# Nanobody mutations at a helical site on an Aerococcus MarR regulator

The target is a MarR family transcriptional regulator from Aerococcus, possibly one domain of the full protein. The site is a mostly helical surface where acidic and polar side chains surround a small hydrophobic patch. The binder is a nanobody of 123 residues.

Target sequence: MTSSESGCENYNHALNIYQSLVRLYRRNLQDTSQALADLSCQINVPQFDLLSYICEHPETNQQEIAIQLCVTKGNVSQLLHKLEENGYIKKEVQGRSHRLFPTSKGKELYEEIAYDLSNFQRSFFNALDNEELATLDQLLAKVCQDHLNK

Starting nanobody: QVQLQESGGGLVQAGGSLRLSCTTSGLTSKLWTVSWFRQAPGEEREFVGAIHLGSGSTDYADSVKGRFTISRDNAKNTFYLQMNSLKTEDTAVYYCAALFGDGSRDAGVYRYWGQGTQVTVSS

Modelled complex:
Amino acid sequence: MTSSESGCENYNHALNIYQSLVRLYRRNLQDTSQALADLSCQINVPQFDLLSYICEHPETNQQEIAIQLCVTKGNVSQLLHKLEENGYIKKEVQGRSHRLFPTSKGKELYEEIAYDLSNFQRSFFNALDNEELATLDQLLAKVCQDHLNK
Amino acid sequence: QVQLQESGGGLVQAGGSLRLSCTTSGLTSKLWTVSWFRQAPGEEREFVGAIHLGSGSTDYADSVKGRFTISRDNAKNTFYLQMNSLKTEDTAVYYCAALFGDGSRDAGVYRYWGQGTQVTVSS
């Protein structure tokens, strides 16, 4: 057994992981978009992701959202406008900035959709047992946090 | 909007057969699971069987395995529960239910239900 064979096998992990993440994201996005169409015709995936974040992190602001969701401030602003226009969120002035909160309507919509999507998301990863799933979650969170620190 | 409606219940003698139908709307994705449950008076809803729309994979409770079969009309949004070799203990209200994703034997996780159809098996 030559060392070159071992080296070739090891260097493929990062590329394989990247390709897997792209495929899984694209498949999950297609499935989630269809789920939202079946469950509610009023909200698309980017709007639901933003509403979900606000429901889970009340008093957040536009800058925190842009950082945490890896999207531009302009895109966040457009999505916030749509959510506010539809009555799902509200803004409260706090000094020179706005803090974001869900409305009762927004929270109800989030809770209706989140339950069904959480069951789907769990089933999406059925190839992994509970310990493997927890490990994957921790490893991905570690990489995500490293990029936010940069 | 997800909706389900059962039909085909009735009175049947033990050893006989009956086919229930579940007509659905709003299940356009292949990611849904359609499941059958039953409830005898004074009891909780009991899992009977399930079919995943995408894979066609089925699951059955031990008490009905080999006697009951779930199938789907490929041209329509209708699911069937074929019940053979019926026993008096099969007497119950039968419900169909839907879950986005893989199915569950726990009735408590399902949000979308039909109104039920009565099956009575006489000795």

All structures and mutational effects here are computed, and none is measured. Numbering runs sequentially along each chain and follows no antibody scheme.

The starting nanobody engages the site through two loops. CDR1 lies against target Asp31, Gln34, Asp38 and Leu39, while CDR3 follows the stretch from target Glu112 to Asn126. Both reach the hydrophobic patch of target Ala35, Leu39 and Phe120. Each trial is built on, and compared with, the best design so far, called the reference. Mutated residues always belong to the nanobody.

## Trial 1: Arg111→Ser

Arg111→Ser ranks worse than the starting design. In CDR3, Arg111 forms a salt bridge with target Asp116, hydrogen-bonds to the backbone of target Glu112, and packs against Glu112 and Tyr115. Serine is neutral and probably too short to replace these interactions, and the variant has no reliable binding pose.

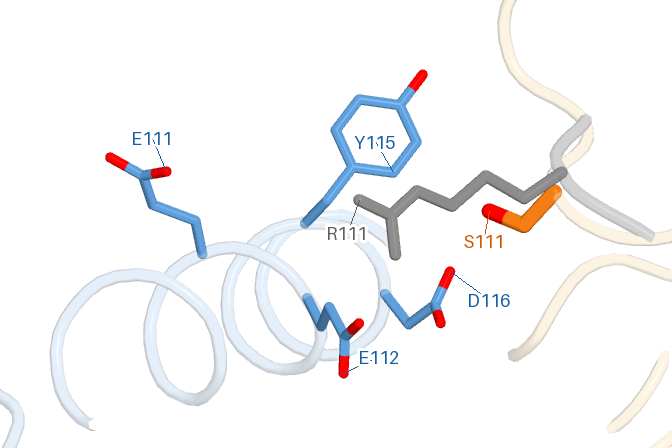
Arg111→Ser overlaid on the reference pose near target Glu112, Tyr115 and Asp116, with the old side chain gray, the new one orange and target residues blue. Throughout, dashed lines are the polar contacts of just the one model drawn; the discussion ignores those that don't recur across predictions.

## Trial 2: Trp32→Tyr/Phe100→Tyr

Computed binding goes down with Trp32→Tyr/Phe100→Tyr. Trp32 in CDR1 hydrogen-bonds to target Asp38 and rests against Asp38 and Leu39. Phe100 in CDR3 covers target Ala35 and Phe120, with its backbone bonded to Asn119.

Both positions stay aromatic, yet the variant cannot be placed with confidence. Tyrosine may miss the hydrogen-bond geometry of the indole at 32, or bring an unsatisfied hydroxyl into the nonpolar patch at 100. The trial does not separate these possibilities.

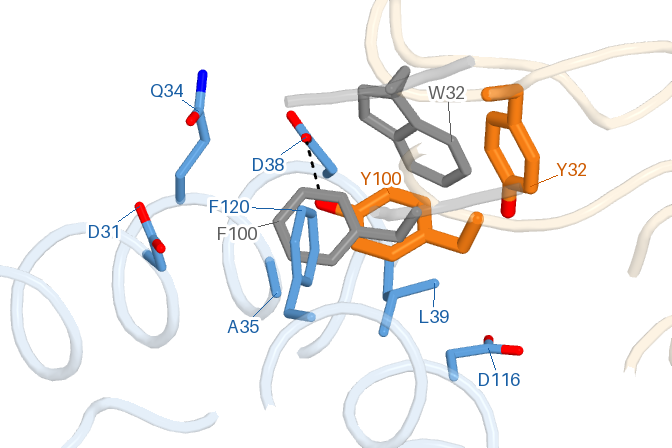
Trp32→Tyr/Phe100→Tyr with target Ala35, Asp38, Leu39 and Phe120.

## Trial 3: Gly108→Arg

Gly108→Arg leaves predicted affinity essentially unchanged. This CDR3 position only grazes target Tyr115, whether it holds glycine or arginine. The added positive charge apparently finds no partner, and the starting design remains the reference.

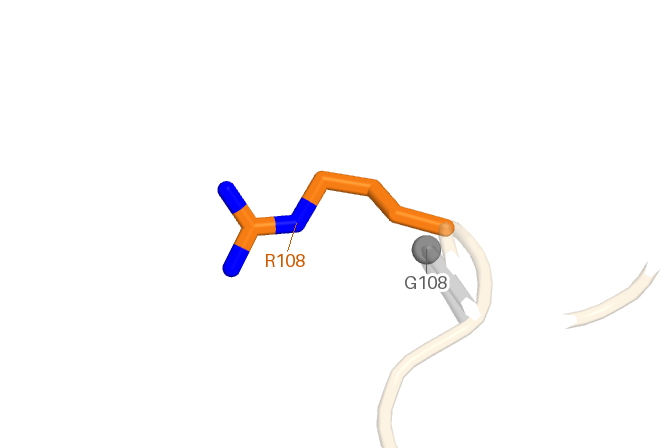
Gly108→Arg, with no target residue near enough to be drawn.

## Trial 4: Phe100→Arg/Gly101→Leu/Val109→Gly

The CDR3 combination Phe100→Arg/Gly101→Leu/Val109→Gly is predicted to destabilize the complex. No dependable pose emerges, and each mutation offers a possible reason. Arginine puts a charge where Phe100 meets target Ala35 and Phe120. Leucine adds bulk where Gly101 skims target Asn119, Phe120 and Ser123. Glycine at 109 may loosen the backbone that hydrogen-bonds to target Tyr115.

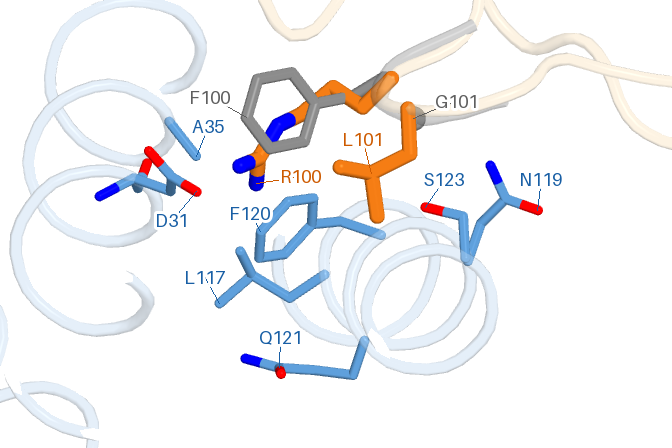
Phe100→Arg and Gly101→Leu overlaid on the reference pose near target Ala35, Asn119, Phe120 and Ser123.

## Trial 5: Asp102→Tyr

With Asp102→Tyr, the modelled interface deteriorates. Asp102 in CDR3 sits against target Ser123, bonds to it through the backbone, and also hydrogen-bonds to target Asn126. The variant's placement is uncertain, which suggests that a large ring fits poorly at this polar edge.

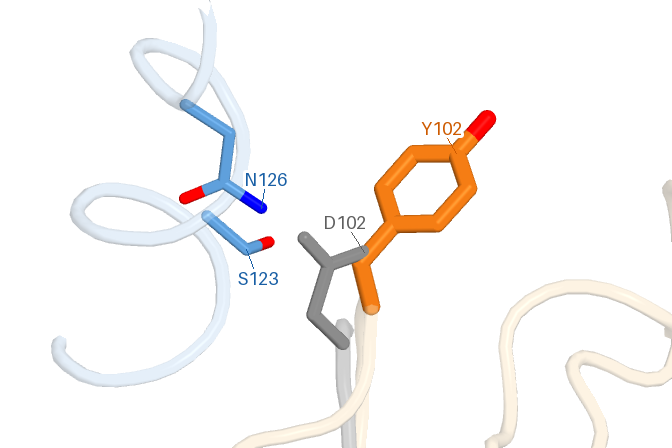
Asp102→Tyr beside target Ser123 and Asn126.

## Trial 6: Leu27→Ser/Arg111→Lys

Leu27→Ser/Arg111→Lys ranks better and becomes the reference. Lys111 retains the salt bridge to target Asp116 and the hydrogen bond to the Glu112 backbone, although arginine's packing on Glu112 and Tyr115 is gone. Position 27 in CDR1 makes only marginal contact with target Asp38, before and after.

Neighboring contacts also shift. Nanobody Ser29 gains a hydrogen bond to target Asp38, and nanobody Leu31 settles against target Gln34 and Ala35. Nanobody Thr28 loses its bonds to Gln34 and Asp38, and Phe100 leaves target Phe120. The gain may come from this reseating, but neither mutation can be credited alone.

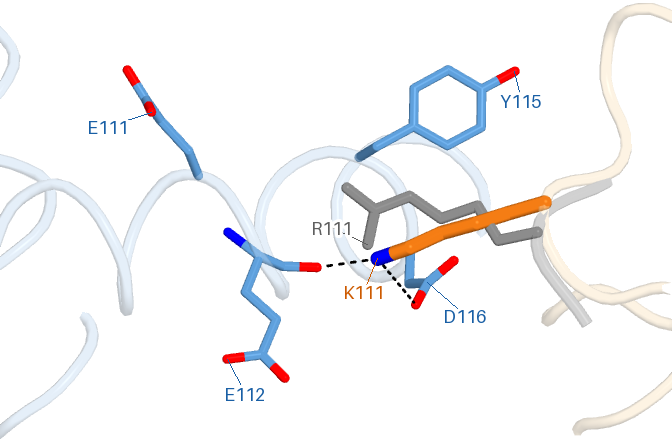
Arg111→Lys with target Glu112, Tyr115 and Asp116.

## Trial 7: Leu31→Arg/Val109→Phe/Lys111→Arg

Predicted affinity is much lower for Leu31→Arg/Val109→Phe/Lys111→Arg. The variant lacks a well-defined pose. Leu31 in CDR1 fits among target Asp31, Gln34, Ala35 and Phe120, so arginine may disrupt close packing despite the acid nearby. Phenylalanine at 109 could disturb the backbone bond to target Tyr115. Arg111 is the least likely cause, since the starting design accommodates it.

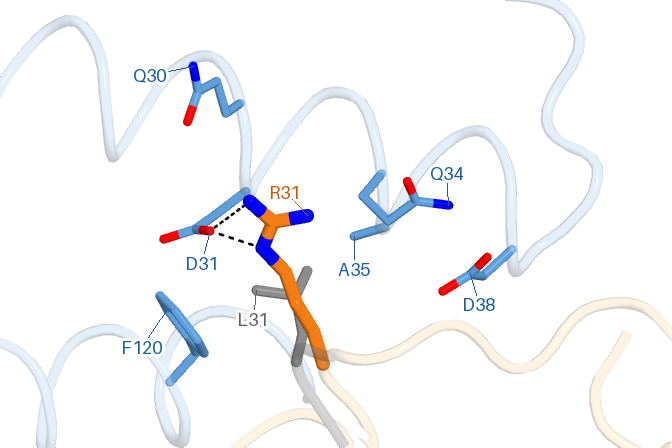
Leu31→Arg among target Asp31, Gln34, Ala35 and Phe120.

## Trial 8: Phe100→Trp/Asp102→Asn

For Phe100→Trp/Asp102→Asn, computed binding goes down. In the reference, Phe100 contacts target Ala35, Asp38, Leu39 and Asp116. Trp100 gives up Asp38, reaches Leu117 and Phe120, and keeps the backbone bond to Asn119. Asn102 preserves the contacts with target Ser123 and Asn126, except for the backbone bond to Ser123.

In CDR1, Ser29 and Leu31 lose their packing on target Gln34, and Trp32 loses its packing on target Asp38. The larger ring may enlarge its own footprint at the expense of the adjacent loop, though its effect is not isolated.

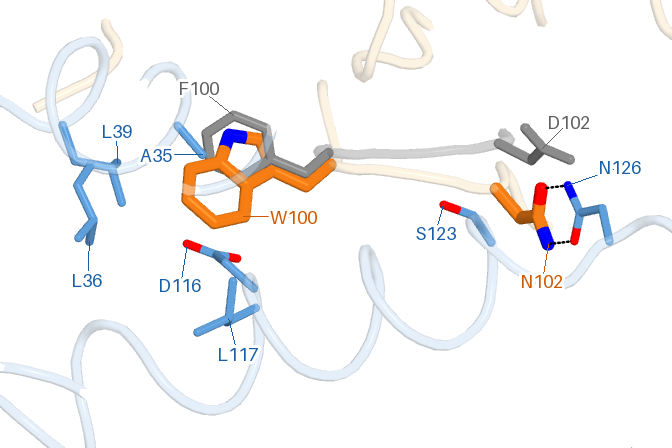
Phe100→Trp/Asp102→Asn with target Ala35, Leu39, Leu117, Ser123 and Asn126.

## Trial 9: Ser27→Asp/Ser29→Arg/Asp102→Glu

Ser27→Asp/Ser29→Arg/Asp102→Glu ranks far worse. Aspartate at 27 brings a like charge toward target Asp38. Arginine replaces the small Ser29, which lies against target Gln34 and hydrogen-bonds to Asp38. Glutamate at 102 may overreach target Ser123 and Asn126. Without a trustworthy pose, these explanations remain conjectures.

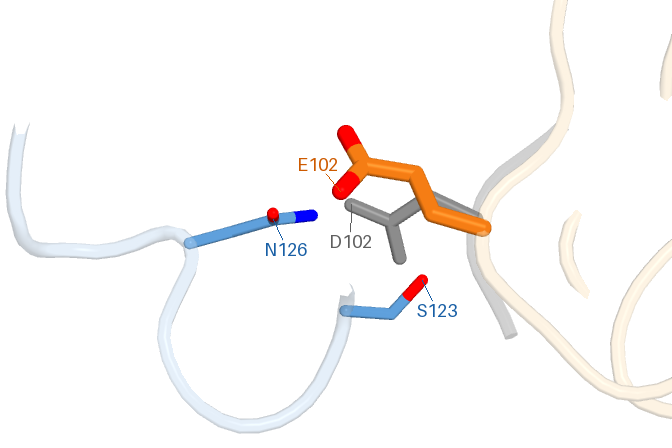
Asp102→Glu overlaid on the reference pose beside target Ser123 and Asn126.

## Trial 10: Ser29→Asn/Phe100→Lys/Asp102→His

The modelled interface deteriorates sharply with Ser29→Asn/Phe100→Lys/Asp102→His. The nanobody finds no convincing position. Lysine at 100 could in principle pair with target Asp38 or Asp116, but it also places a charge against Ala35 and Leu39. Asparagine at 29 and histidine at 102 enlarge residues that bond to target Asp38 and Asn126, respectively, and may contribute.

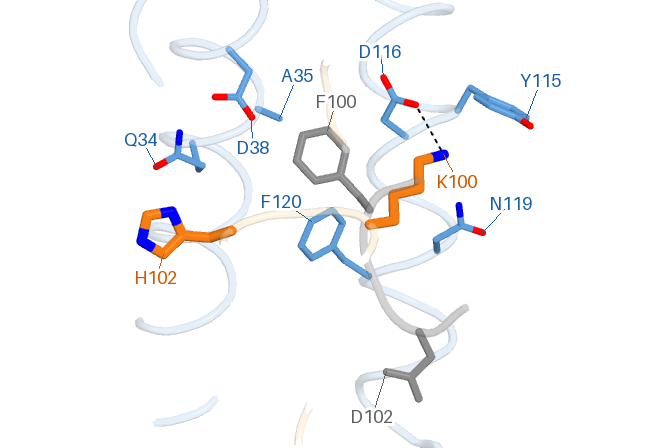
Phe100→Lys and Asp102→His, with target residues including Ala35, Asp38, Asp116 and Phe120.

## Trial 11: Ser27→Gln/Val109→Pro

Ser27→Gln/Val109→Pro is predicted to destabilize the complex severely. Val109 hydrogen-bonds to target Tyr115 through its backbone, and proline both removes an amide hydrogen and constrains the loop. This could account for the unresolved pose, although glutamine at 27, near target Asp38, may share responsibility.

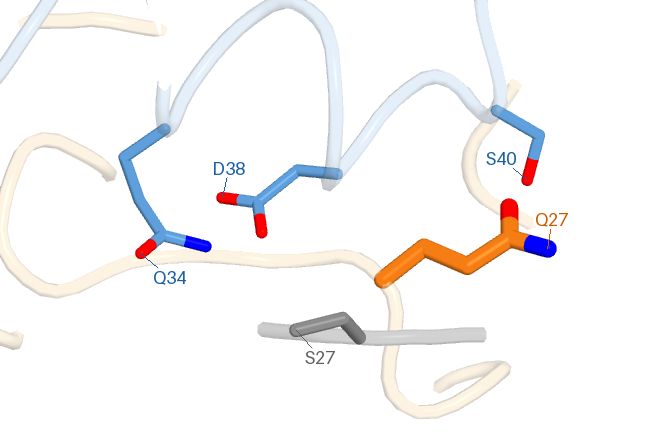
Ser27→Gln overlaid on the reference pose near target Gln34, Asp38 and Ser40.

## Trial 12: Lys111→Tyr

Computed binding goes down steeply with Lys111→Tyr. Tyrosine cannot reproduce the salt bridge to target Asp116 and may also miss the Glu112 backbone, and the pose becomes unreliable. Because neutral serine and tyrosine both fare poorly while arginine and lysine are accommodated, position 111 appears to need a long, positively charged side chain.

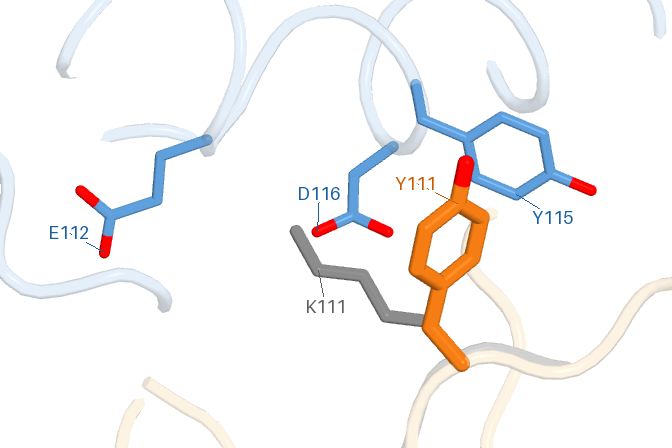
Lys111→Tyr overlaid on the reference pose near target Glu112, Tyr115 and Asp116.

## Trial 13: Leu99→Ile/Gly101→Glu

Leu99→Ile/Gly101→Glu ranks far below the reference. Both CDR3 residues brush target Asn119, and Gly101 also brushes Ser123, so lost contacts hardly explain why the variant has no clear pose. Branching at 99 or a side chain at 101 may distort the backbone around Phe100. Glutamate also adds negative charge near an already acidic surface.

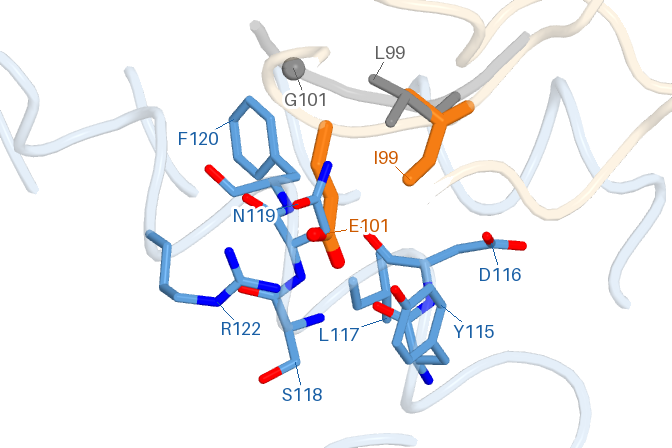
Leu99→Ile/Gly101→Glu overlaid on the reference pose near target Asp116, Asn119, Phe120 and Arg122.

## Trial 14: Ser27→His/Ser29→Lys/Phe100→Tyr

Predicted affinity is far lower with Ser27→His/Ser29→Lys/Phe100→Tyr. The CDR1 mutations add bulk near target Asp38 and remove the Ser29 hydroxyl that bonds to it. Tyr100 again brings a polar group toward target Ala35 and Leu39, and again the docking is uncertain. In both trials, however, other mutations accompany it.

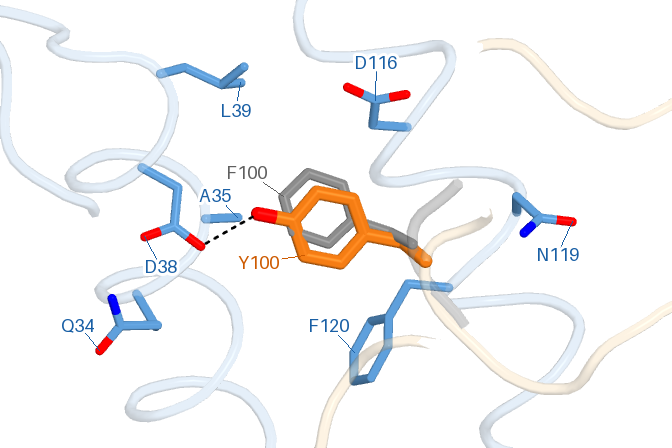
Phe100→Tyr with target Ala35, Asp38, Leu39 and Phe120.

## Trial 15: Phe100→Ile

The modelled interface improves with Phe100→Ile, which becomes the reference. Ile100 packs against target Ala35 and Phe120 and keeps the backbone bond to Asn119, while the ring's contacts with Asp38, Leu39 and Asp116 drop away. Nanobody Trp32 regains its packing on target Leu39.

This gain belongs to a single mutation. A compact hydrophobic side chain seems to fill the patch while leaving room for CDR1, consistent with the CDR1 contacts lost in the Trp100 variant.

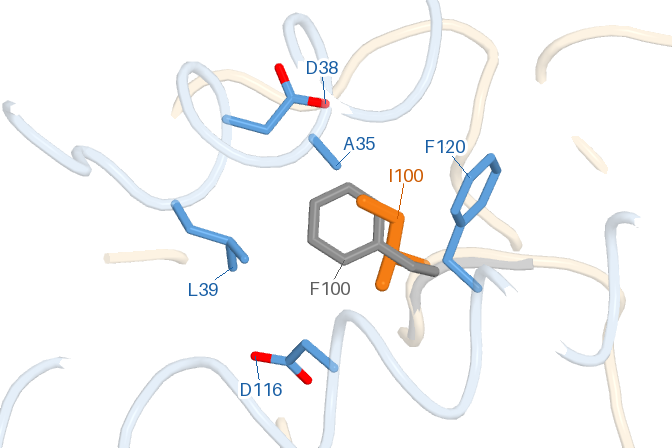
Phe100→Ile among target Ala35, Leu39, Asp116 and Phe120.

## Trial 16: Ser27→Leu/Ser29→Val/Asp102→Asn

Computed binding goes up with Ser27→Leu/Ser29→Val/Asp102→Asn, and this variant is carried forward. The restored Leu27 stays at the fringe of target Asp38. Val29 has no persistent target contact, but nanobody Thr28 takes over, packing on target Gln34 and hydrogen-bonding to Gln34 and the Asp38 side chain.

Asn102 keeps its contacts with target Ser123 and Asn126, while its backbone bond switches from Ser123 to Asn119. Nanobody Val109 loses its bond to target Tyr115, and nanobody Tyr112 disengages from target Asp116. Removing a negative charge may help at this acidic site. However, Asn102 also occurs in the poorer variant of trial 8, and none of these mutations is tested alone.

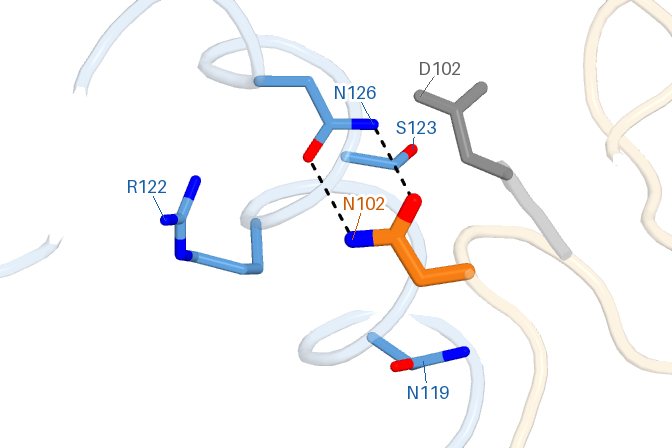
Asp102→Asn with target Asn119, Arg122, Ser123 and Asn126.

## Trial 17: Leu27→Thr

Leu27→Thr ranks far worse than the reference. Leu27 scarcely meets target Asp38, so direct contacts do not explain why a credible pose is lost. Both leucine and serine occur here in improved designs, which argues against a simple need for hydrophobicity. Threonine's branching near the backbone may alter the shape of CDR1, at least alongside Val29.

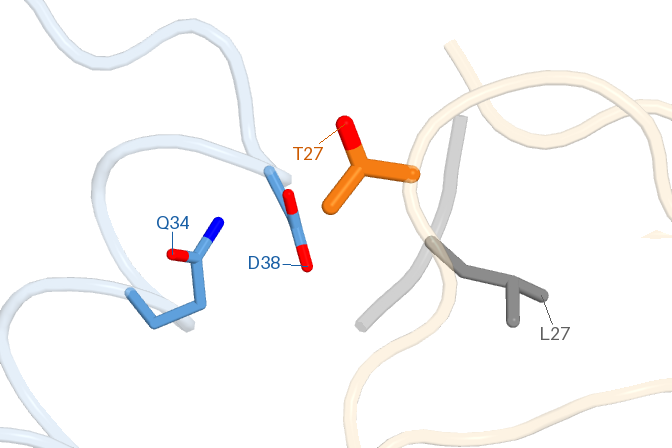
Leu27→Thr near target Gln34 and Asp38.

## The resulting design

The best design is that of trial 16, which carries Ser29→Val/Phe100→Ile/Asp102→Asn/Arg111→Lys relative to the start. It ranks far better than the starting nanobody, and its predicted interface is moderately confident.

Final nanobody: QVQLQESGGGLVQAGGSLRLSCTTSGLTVKLWTVSWFRQAPGEEREFVGAIHLGSGSTDYADSVKGRFTISRDNAKNTFYLQMNSLKTEDTAVYYCAALIGNGSRDAGVYKYWGQGTQVTVSS

In the final model, Ile100 reaches target Leu39 and Asp116 as well as Ala35 and Phe120, and Val109 rests on target Tyr115. Nanobody Lys30 forms a salt bridge with target Asp31 but also lies near the like charge of target Arg27.

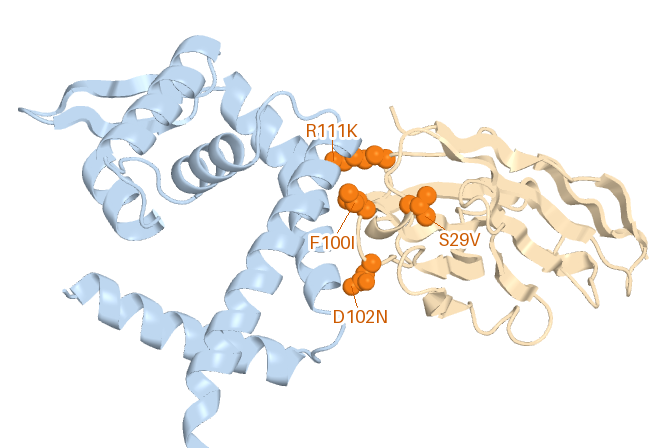
The final complex, with the target pale blue, the nanobody pale orange and side chains that differ from the start as orange spheres.

## What the predictions favor

The predictions favor a snug hydrophobic core with polar contacts around it. Nanobody Leu31, Trp32 and Ile100 cover target Ala35, Leu39 and Phe120, with isoleucine preferred to phenylalanine at 100. Thr28 and Trp32 supply hydrogen bonds to target Asp38, and Thr28 also engages Gln34. Position 111 calls for lysine or arginine facing target Asp116 and the Glu112 backbone. Position 102 suits a compact polar residue, asparagine or aspartate, beside target Ser123 and Asn126.

Single mutations argue against a neutral residue at 111, tyrosine at 102 and threonine at 27, while arginine at 108 brings no predicted benefit. Combined mutations give weaker grounds to avoid charge at 31 or 100, tyrosine or tryptophan at 100, long basic residues at 29, and replacement of Trp32, Gly101 or Val109. Positions with little target contact still warrant care, probably because they shape the loops that carry the interface.